# A helical minibinder against a Pseudomonas immunity protein

The starting design was a 68-residue minibinder that laid two helices against its target, a contact-dependent growth inhibition system immunity protein from Pseudomonas.

Target sequence: MVGEEYGDKDGSNKQDVKQDFEELFQFFGCYFHQDWMCMHNTADEVIQSFFMESYVDSILEVRTQIMVLLSSNKKEVELRQFLLSDMYCSYCYWFEWASGESWLLHILDLFDRQLLSLKA

Starting binder: SELDELREHKEAQEEVFERKIRRILSSGELSDEEKAKQIRVARKQLLRFIVHINKEIREAEEELRRRQ

Folding the sequences together gives this model.
């Protein structure tokens, strides 16, 4: 295992969005932008708008990348930095959720419910 | 700076979008009709973001001028 990423290890490199997280980058950056509350009252409503606009393949890909993120076992400080700085997520989840992990697990539940409803 | 970060975010989203379009076009599993549908959705999502990020960039540019 390589001990360091080549070239650029800073978490703020927007052009070095790892291929494992490109769909997640679009999801967080485009839907949880700085003015997201002008469009929606709650974070869950933002997620519902993504479901309404997106094809099922995109929903599945984002779900997969959330699972990859969770499996990385980032500590809360690292997870917050990843979401806010690397993914440009402007939602202050700690106001409503005990941790980023707990919010991401809630998101997965919403995704699973949406995917089930599409099969019905 | 805030302005630099907004511009970098916009550029990064545009680059990711272009890669997504190329992946859709090169799919061996999607029909041409399915490809067109998926591209239209991705483009609409990007356009909405572009309208938003350009507004933020203009506001940041105006604030910078006001402070000079």
């Amino acid at each position: 295992m390589v001990g360091e990423e080549y070239g650029d290890k800073d978490g703020s490199n927007k052009q070095d969005v790892k291929q494992d997280f490109e769909e997640l980058f679009q999801f967080f950056g485009c839907y949880f932008h700085q003015d997201w509350m002008c469009m929606h009252n709650t974070a869950d409503e933002v997620i519902q708008s993504f479901f309404m606009e997106s094809y099922v393949d995109s929903i599945l890909e984002v779900r997969t990348q959330i699972m990859v993120l969770l499996s990385s076992n980032k500590k809360e400080v690292e997870l917050r930095q990843f979401l806010l700085s690397d993914m440009y997520c402007s939602y202050c989840y700690w106001f409503e959720w005990a941790s980023g992990e707990s919010w991401l697990l809630h998101i997965l539940d919403l995704f699973d419910r949406q995917l089930l409803s599409l099969k019905a | 700076s805030e302005l630099d970060e907004l511009r970098e975010h916009k550029e990064a989203q545009e680059e990711v979008f272009e890669r997504k379009i190329r992946r859709i076009l090169s799919s061996g599993e999607l029909s041409d009709e399915e490809k067109a549908k998926q591209i239209r959705v991705a483009r609409k999502q990007l356009l909405r973001f572009i309208v938003h990020i350009n507004k933020e960039i203009r506001e940041a540019e105006e604030e910078l001028r006001r402070r000079q």

All structures and binding changes described here were predicted by computation rather than observed in experiments.

On binder helix 1, His9, Ala12, Gln13 and Val16 gathered around target Phe25, while Arg19, Lys20 and Arg23 paired with target Glu22 and Glu23. Helix 2 ran from target Tyr55, past target Cys30, to the loop carrying target Asp35. Each design was made from the best one so far, called the template.

## The center and flanks of the interface

The binder bearing Gln13→Val/Gln38→Lys was predicted to engage the target far less tightly than the template. Gln13 had hydrogen-bonded to the backbone of target Phe25, and Gln38 to target Asp57. Valine cannot make the first bond, a plausible cost, although the variant could not be placed reliably.

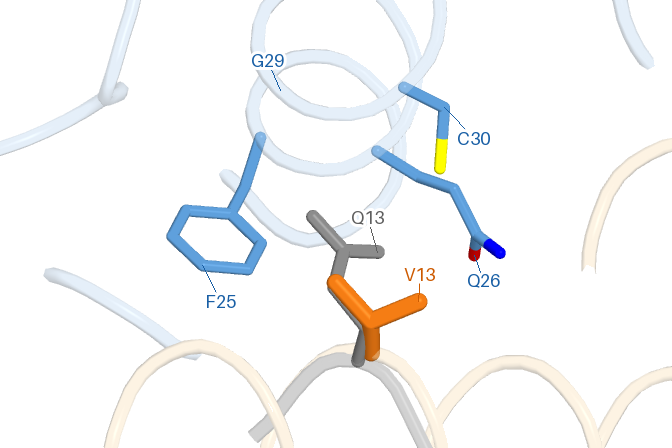
Gln13→Val near target Phe25 and Cys30, with the old side chain gray, the new one orange and target residues blue. Throughout, dashed lines are the polar contacts of just the one model drawn; a bond that most other predictions lack is treated as absent in the text.

The design with His9→Phe/Arg48→Tyr was likely a much looser binder. Phe9 kept histidine's packing against target Phe25, Gly29 and Tyr88, while Tyr48 traded a salt bridge with target Glu53 for contact with target Met39. The lost charge pair offered the simplest explanation, but neither edit was tested alone.

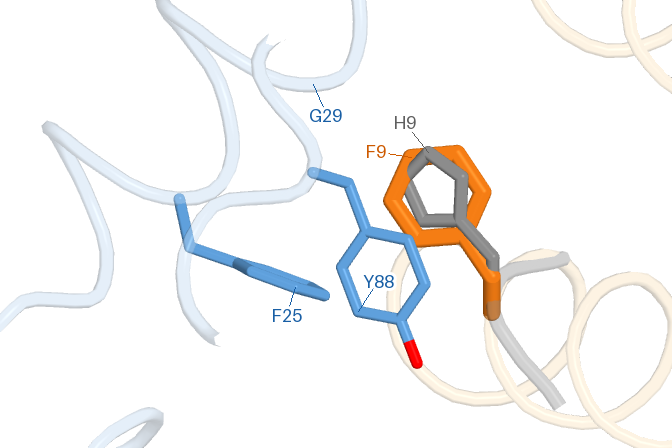
His9→Phe among target Phe25, Gly29 and Tyr88.

After Ile24→Met/Gln45→Asp/Lys55→Arg, predicted affinity was far lower, and no dependable structure emerged. Ile24 had made no lasting contact, and arginine preserved the charge with which Lys55 met target Asp35. Aspartate may have forfeited Gln45's hydrogen bonds to target Tyr31 and Ser54 while bringing negative charge near target Glu53.

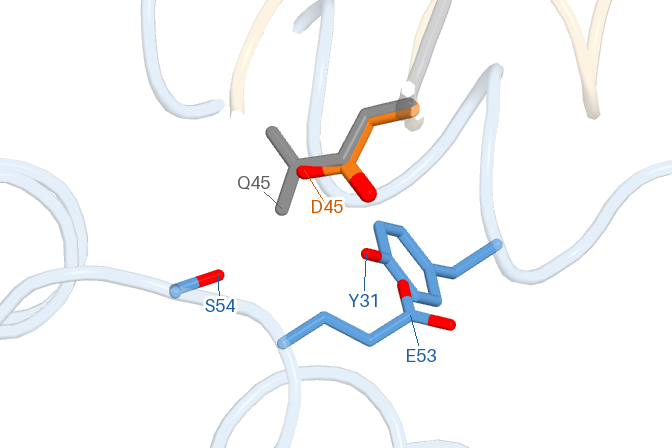
Gln45→Asp laid onto the template's pose, beside target Tyr31, Glu53 and Ser54.

Modelled binding after Phe49→Tyr/Glu56→Asp was weaker. Tyr49 still rested on target Cys30 and also reached target Gly29, but the shorter Asp56 only grazed target Gln34. Binder His9 and Gln13 lost their contacts with target Gly29 and Cys30, respectively, suggesting that the added hydroxyl disturbed a patch shared by both helices.

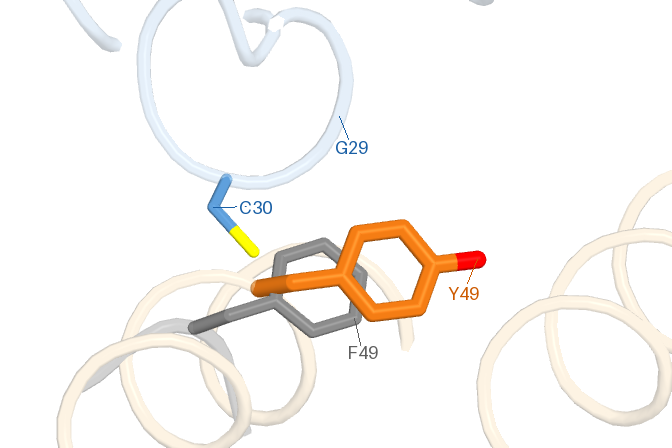
Phe49→Tyr beside target Gly29 and Cys30.

With Gln45→Asn/Phe49→Ala, the binder was expected to hold the target much less tightly. Asn45 touched target Cys30 instead of bonding to target Tyr31 and Ser54, and Ala49 scarcely reached the surface the ring had covered. Binder Arg48 gained packing nearby, apparently too little to compensate for the shortened side chains.

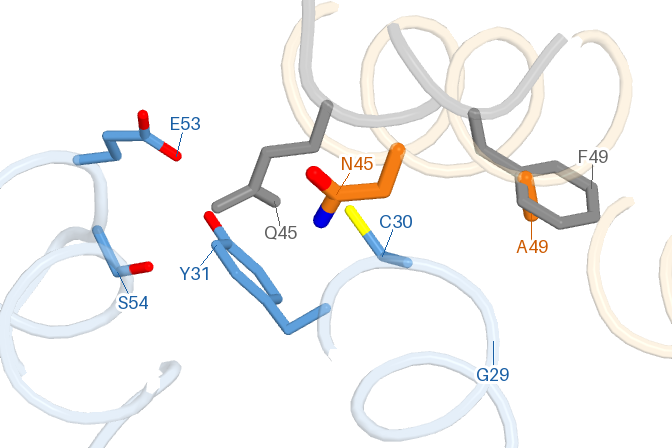
Gln45→Asn/Phe49→Ala near target Cys30, Tyr31 and Ser54.

Gln38→Ile/Phe49→Tyr gave a far looser predicted complex. Ile38 stayed against target Tyr55 but could not hydrogen-bond to target Asp57. Tyr49 again coincided with lost packing by binder His9 and Gln13, strengthening the suspicion that tyrosine fitted poorly here.

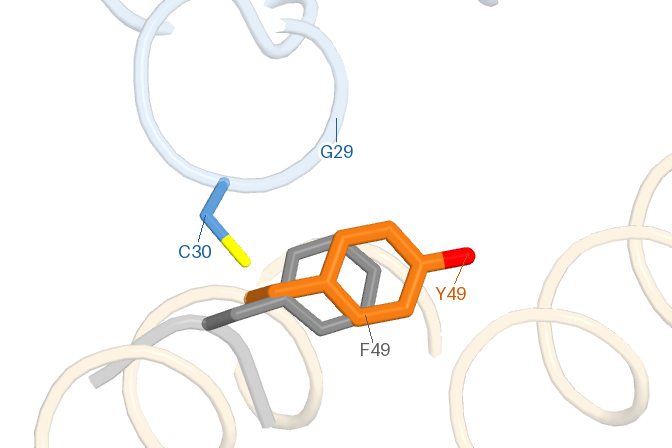
Phe49→Tyr with target Gly29 and Cys30.

After Gln45→Asn/Arg48→Gln, computed affinity fell sharply, and the binder's placement was uncertain. Asparagine may again have been too short for the bonds to target Tyr31 and Ser54, and neutral Gln48 could not reproduce the salt bridge with target Glu53.

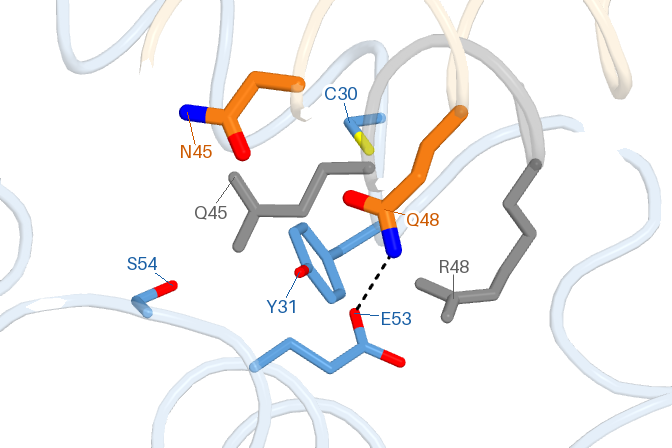
Gln45→Asn/Arg48→Gln near target Tyr31, Glu53 and Ser54.

## Around the target's aromatic side chains

Binding after Glu5→Phe/Lys55→Asn was predicted to be stronger, and this design became the template. Glu5 had only brushed target Tyr88, whereas Phe5 packed against it. Asn55 gave up the salt bridge with target Asp35. Burying one ring against another plausibly supplied the gain, though the edits were not separated.

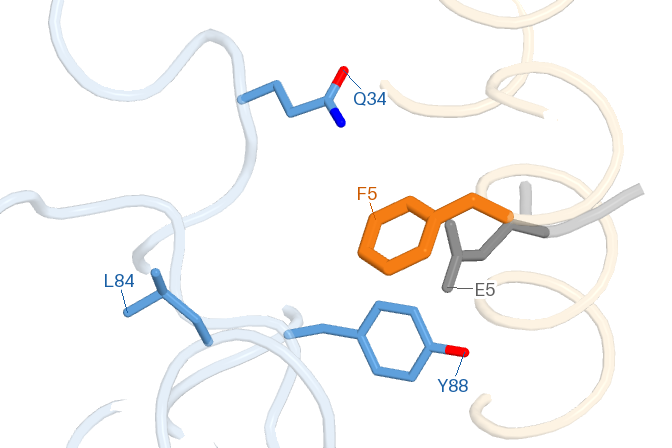
Glu5→Phe near target Gln34, Leu84 and Tyr88.

The binder carrying Gln13→Ser/Arg19→Asn was modelled as engaging far less tightly than this new template. Ser13 lost the backbone bond to target Phe25 and most of the packing there and on target Cys30. Asn19 retained a hydrogen bond to target Glu22 in place of a salt bridge. Serine is polar, but probably lacked glutamine's reach.

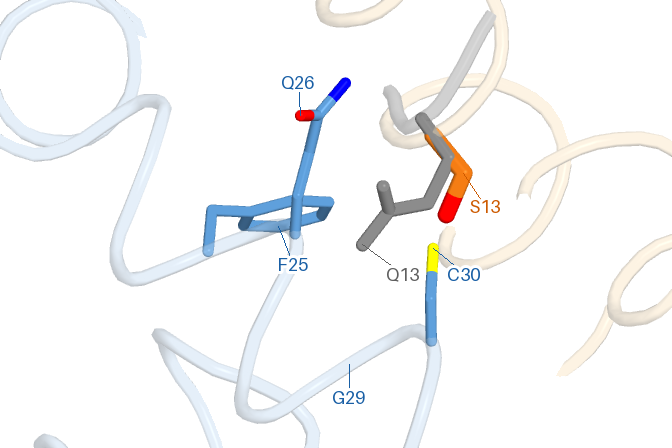
Gln13→Ser beside target Phe25 and Cys30.

Gln38→Arg/Gln45→Lys yielded a tighter predicted binder, and both edits were carried forward. Arg38 still lay against target Tyr55 and turned the hydrogen bond with target Asp57 into a salt bridge. Lys45 kept a bond to target Ser54 and shifted from target Tyr31 toward target Glu53. Long, positive side chains seemed to suit this acidic stretch, offering both packing surface and complementary charge.

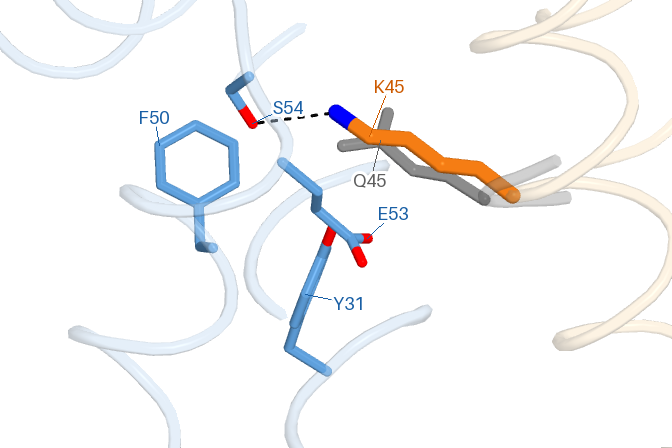
Gln45→Lys among target Tyr31, Phe50, Glu53 and Ser54.

After Glu34→Asp/Val41→Ile, expected affinity was about the same, so the template stayed. Asp34 lost a marginal contact with target Tyr55, and Ile41 leaned on that ring as valine had. The extra methyl group appeared to fit without adding anything useful.

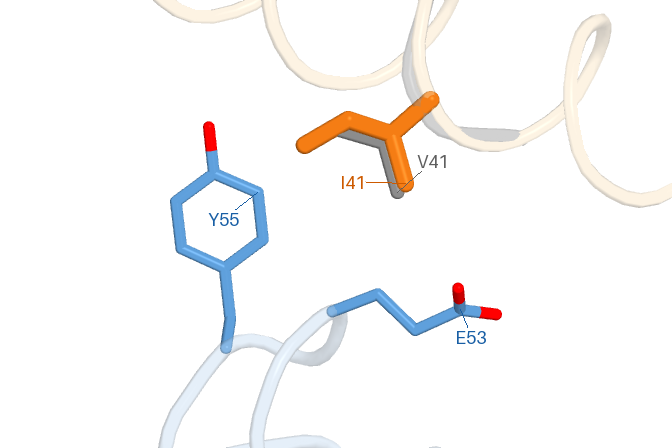
Val41→Ile beside target Glu53 and Tyr55.

Computed binding after Phe5→Arg/Asp32→Glu/Asn55→Lys was essentially unchanged, and the edits were not kept. Arg5 still packed against target Tyr88, though no longer target Ser85, and Glu32 made no stable contact. Lys55 restored the salt bridge to target Asp35, where Asn55 had formed a hydrogen bond in this template. A ring at position 5 thus seemed dispensable, at least alongside Lys55.

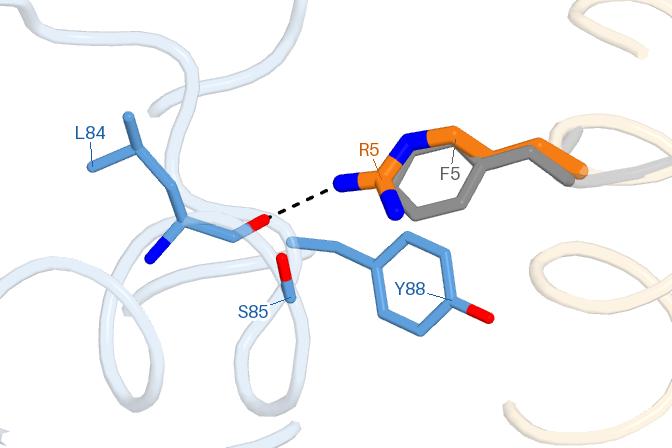
Phe5→Arg near target Leu84, Ser85 and Tyr88.

## Around target Gln26

The binder bearing Phe17→Tyr/Lys37→Val was predicted to engage much less tightly. Phe17 had rested on target Gln26 and Cys30, but Tyr17 kept only a glancing contact with the former. Position 37 hardly reached target Tyr55 before or after. As at position 49, a hydroxyl near target Cys30 may have been hard to accommodate.

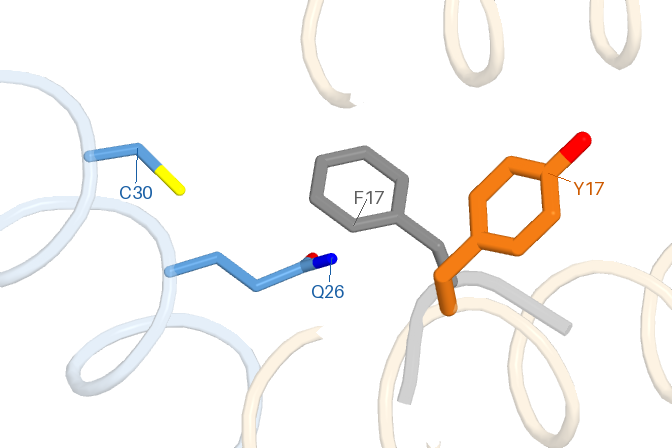
Phe17→Tyr beside target Gln26 and Cys30.

Phe17→Leu/Arg23→Lys/Phe49→Asp produced a far looser binder in the model, with no trustworthy placement. Lysine conserved the charge facing target Glu22, but both rings touching target Cys30 were removed. Burying aspartate there would be costly, because a charged group must shed its water, although the three effects could not be disentangled.

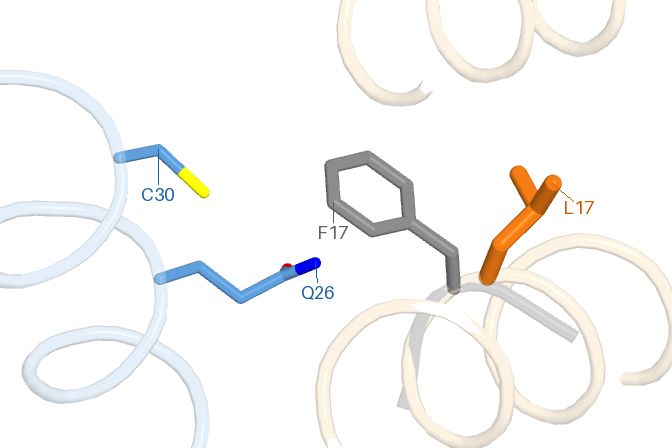
Phe17→Leu laid onto the template's pose, near target Gln26 and Cys30.

After Val16→Gln/Lys20→Leu/Arg48→Tyr, predicted affinity was much lower, and the bound arrangement was unresolved. Val16 had nestled among target Glu22, Phe25 and Gln26. Lys20 and Arg48 had formed salt bridges with target Glu23 and Glu53, and hydrogen bonds with target Gln26 and Tyr31. Removing both charges while making a packing residue polar probably undermined both helices' contacts.

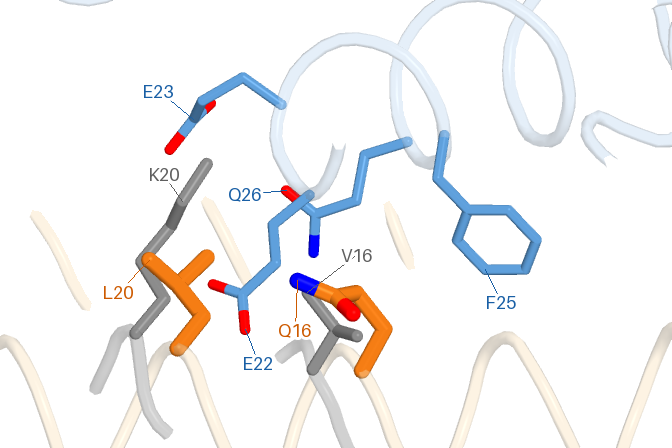
Val16→Gln/Lys20→Leu near target Glu22, Glu23, Phe25 and Gln26.

## The acidic edges of the site

Modelled binding after Asp4→Glu/Ala12→Gly/Glu56→His was stronger, and all three edits entered the template. Position 4 made no lasting contact, and Gly12 largely withdrew from target Phe25. His56 lost glutamate's backbone bond to target Gln34 but packed against target Gln34 and Asp35, hydrogen-bonding to the latter. Replacing an acid near another acid was the likeliest benefit, though it was not isolated.

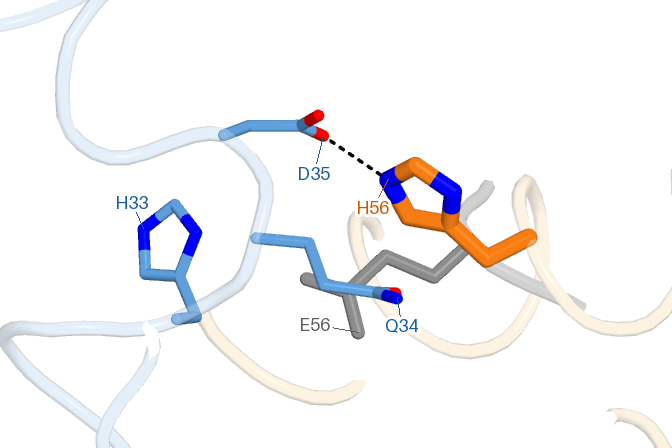
Glu56→His beside target His33, Gln34 and Asp35.

With Arg19→Gln/Lys20→Glu/Arg38→Pro, the binder was expected to engage far less tightly and could not be positioned with confidence. The original residues had formed salt bridges with target Glu22, Glu23 and Asp57, respectively. Beyond those losses, Glu20 probably faced repulsion, and proline may have distorted helix 2.

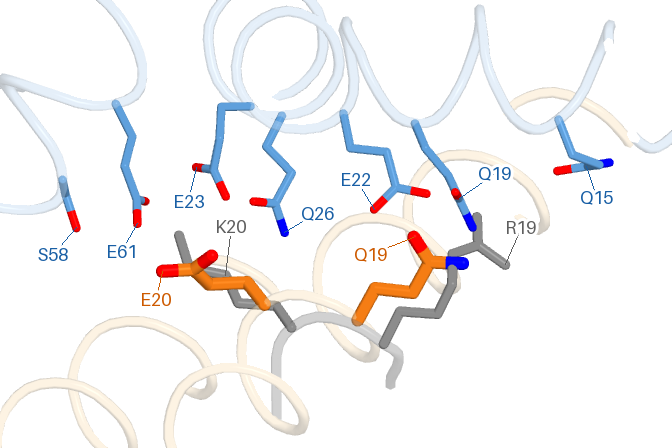
Arg19→Gln/Lys20→Glu laid onto the template's pose, near target Glu22, Glu23 and Gln26.

The design with Arg19→Gly/Lys37→Gln was predicted to bind on par with the template, which was retained. Gly19 lost the salt bridge to target Glu22, Gln37 drew back from target Tyr55, and binder Arg23 lost its pairing with target Glu23. The contacts did not explain why these losses cost so little.

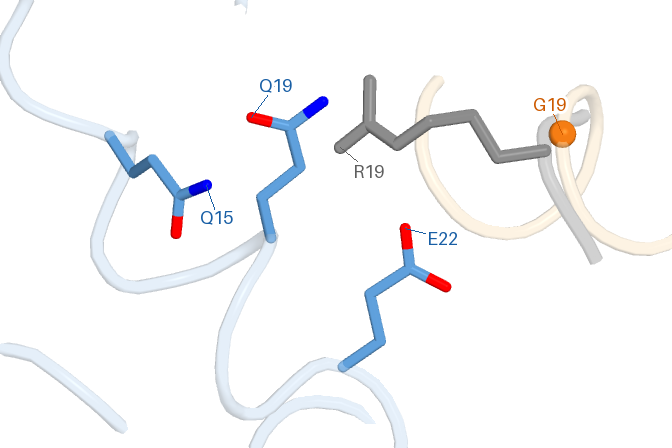
Arg19→Gly near target Gln15, Gln19 and Glu22.

## The interface as a whole

The best design combined Asp4→Glu/Glu5→Phe/Ala12→Gly/Gln38→Arg/Gln45→Lys/Lys55→Asn/Glu56→His. It had a confidently modelled interface and was predicted to bind far better than the start.

Final binder: SELEFLREHKEGQEEVFERKIRRILSSGELSDEEKAKRIRVARKKLLRFIVHINNHIREAEEELRRRQ

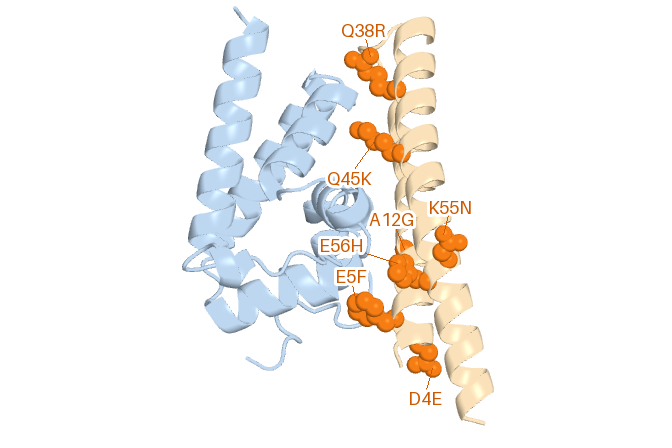
The final complex, with the target pale blue, the binder pale orange and side chains that differ from the start as orange spheres.

The predictions favored a closely fitted center over target Phe25, Gly29 and Cys30: histidine at binder position 9, a glutamine at 13 long enough to reach the target backbone, compact valine at 16, and phenylalanine at 17 and 49. Around it, they favored long, positive side chains, with Lys20 and Arg23 facing target Glu22 and Glu23, Arg38 facing target Asp57, and Lys45 and Arg48 facing target Glu53. At the edges, they favored a large side chain at 5 against target Tyr88, valine or isoleucine at 41 against target Tyr55, and histidine at 56 beside target Asp35. Binder positions 19 and 55 appeared more forgiving.

Because edits always came in groups, each warning remained an inference. The predictions argued against shortening binder residues 13 or 45, adding hydroxyls to the central rings or removing those rings, giving up the positive charge at 20 or 48, putting proline in helix 2, and pointing acidic side chains at this already acidic surface.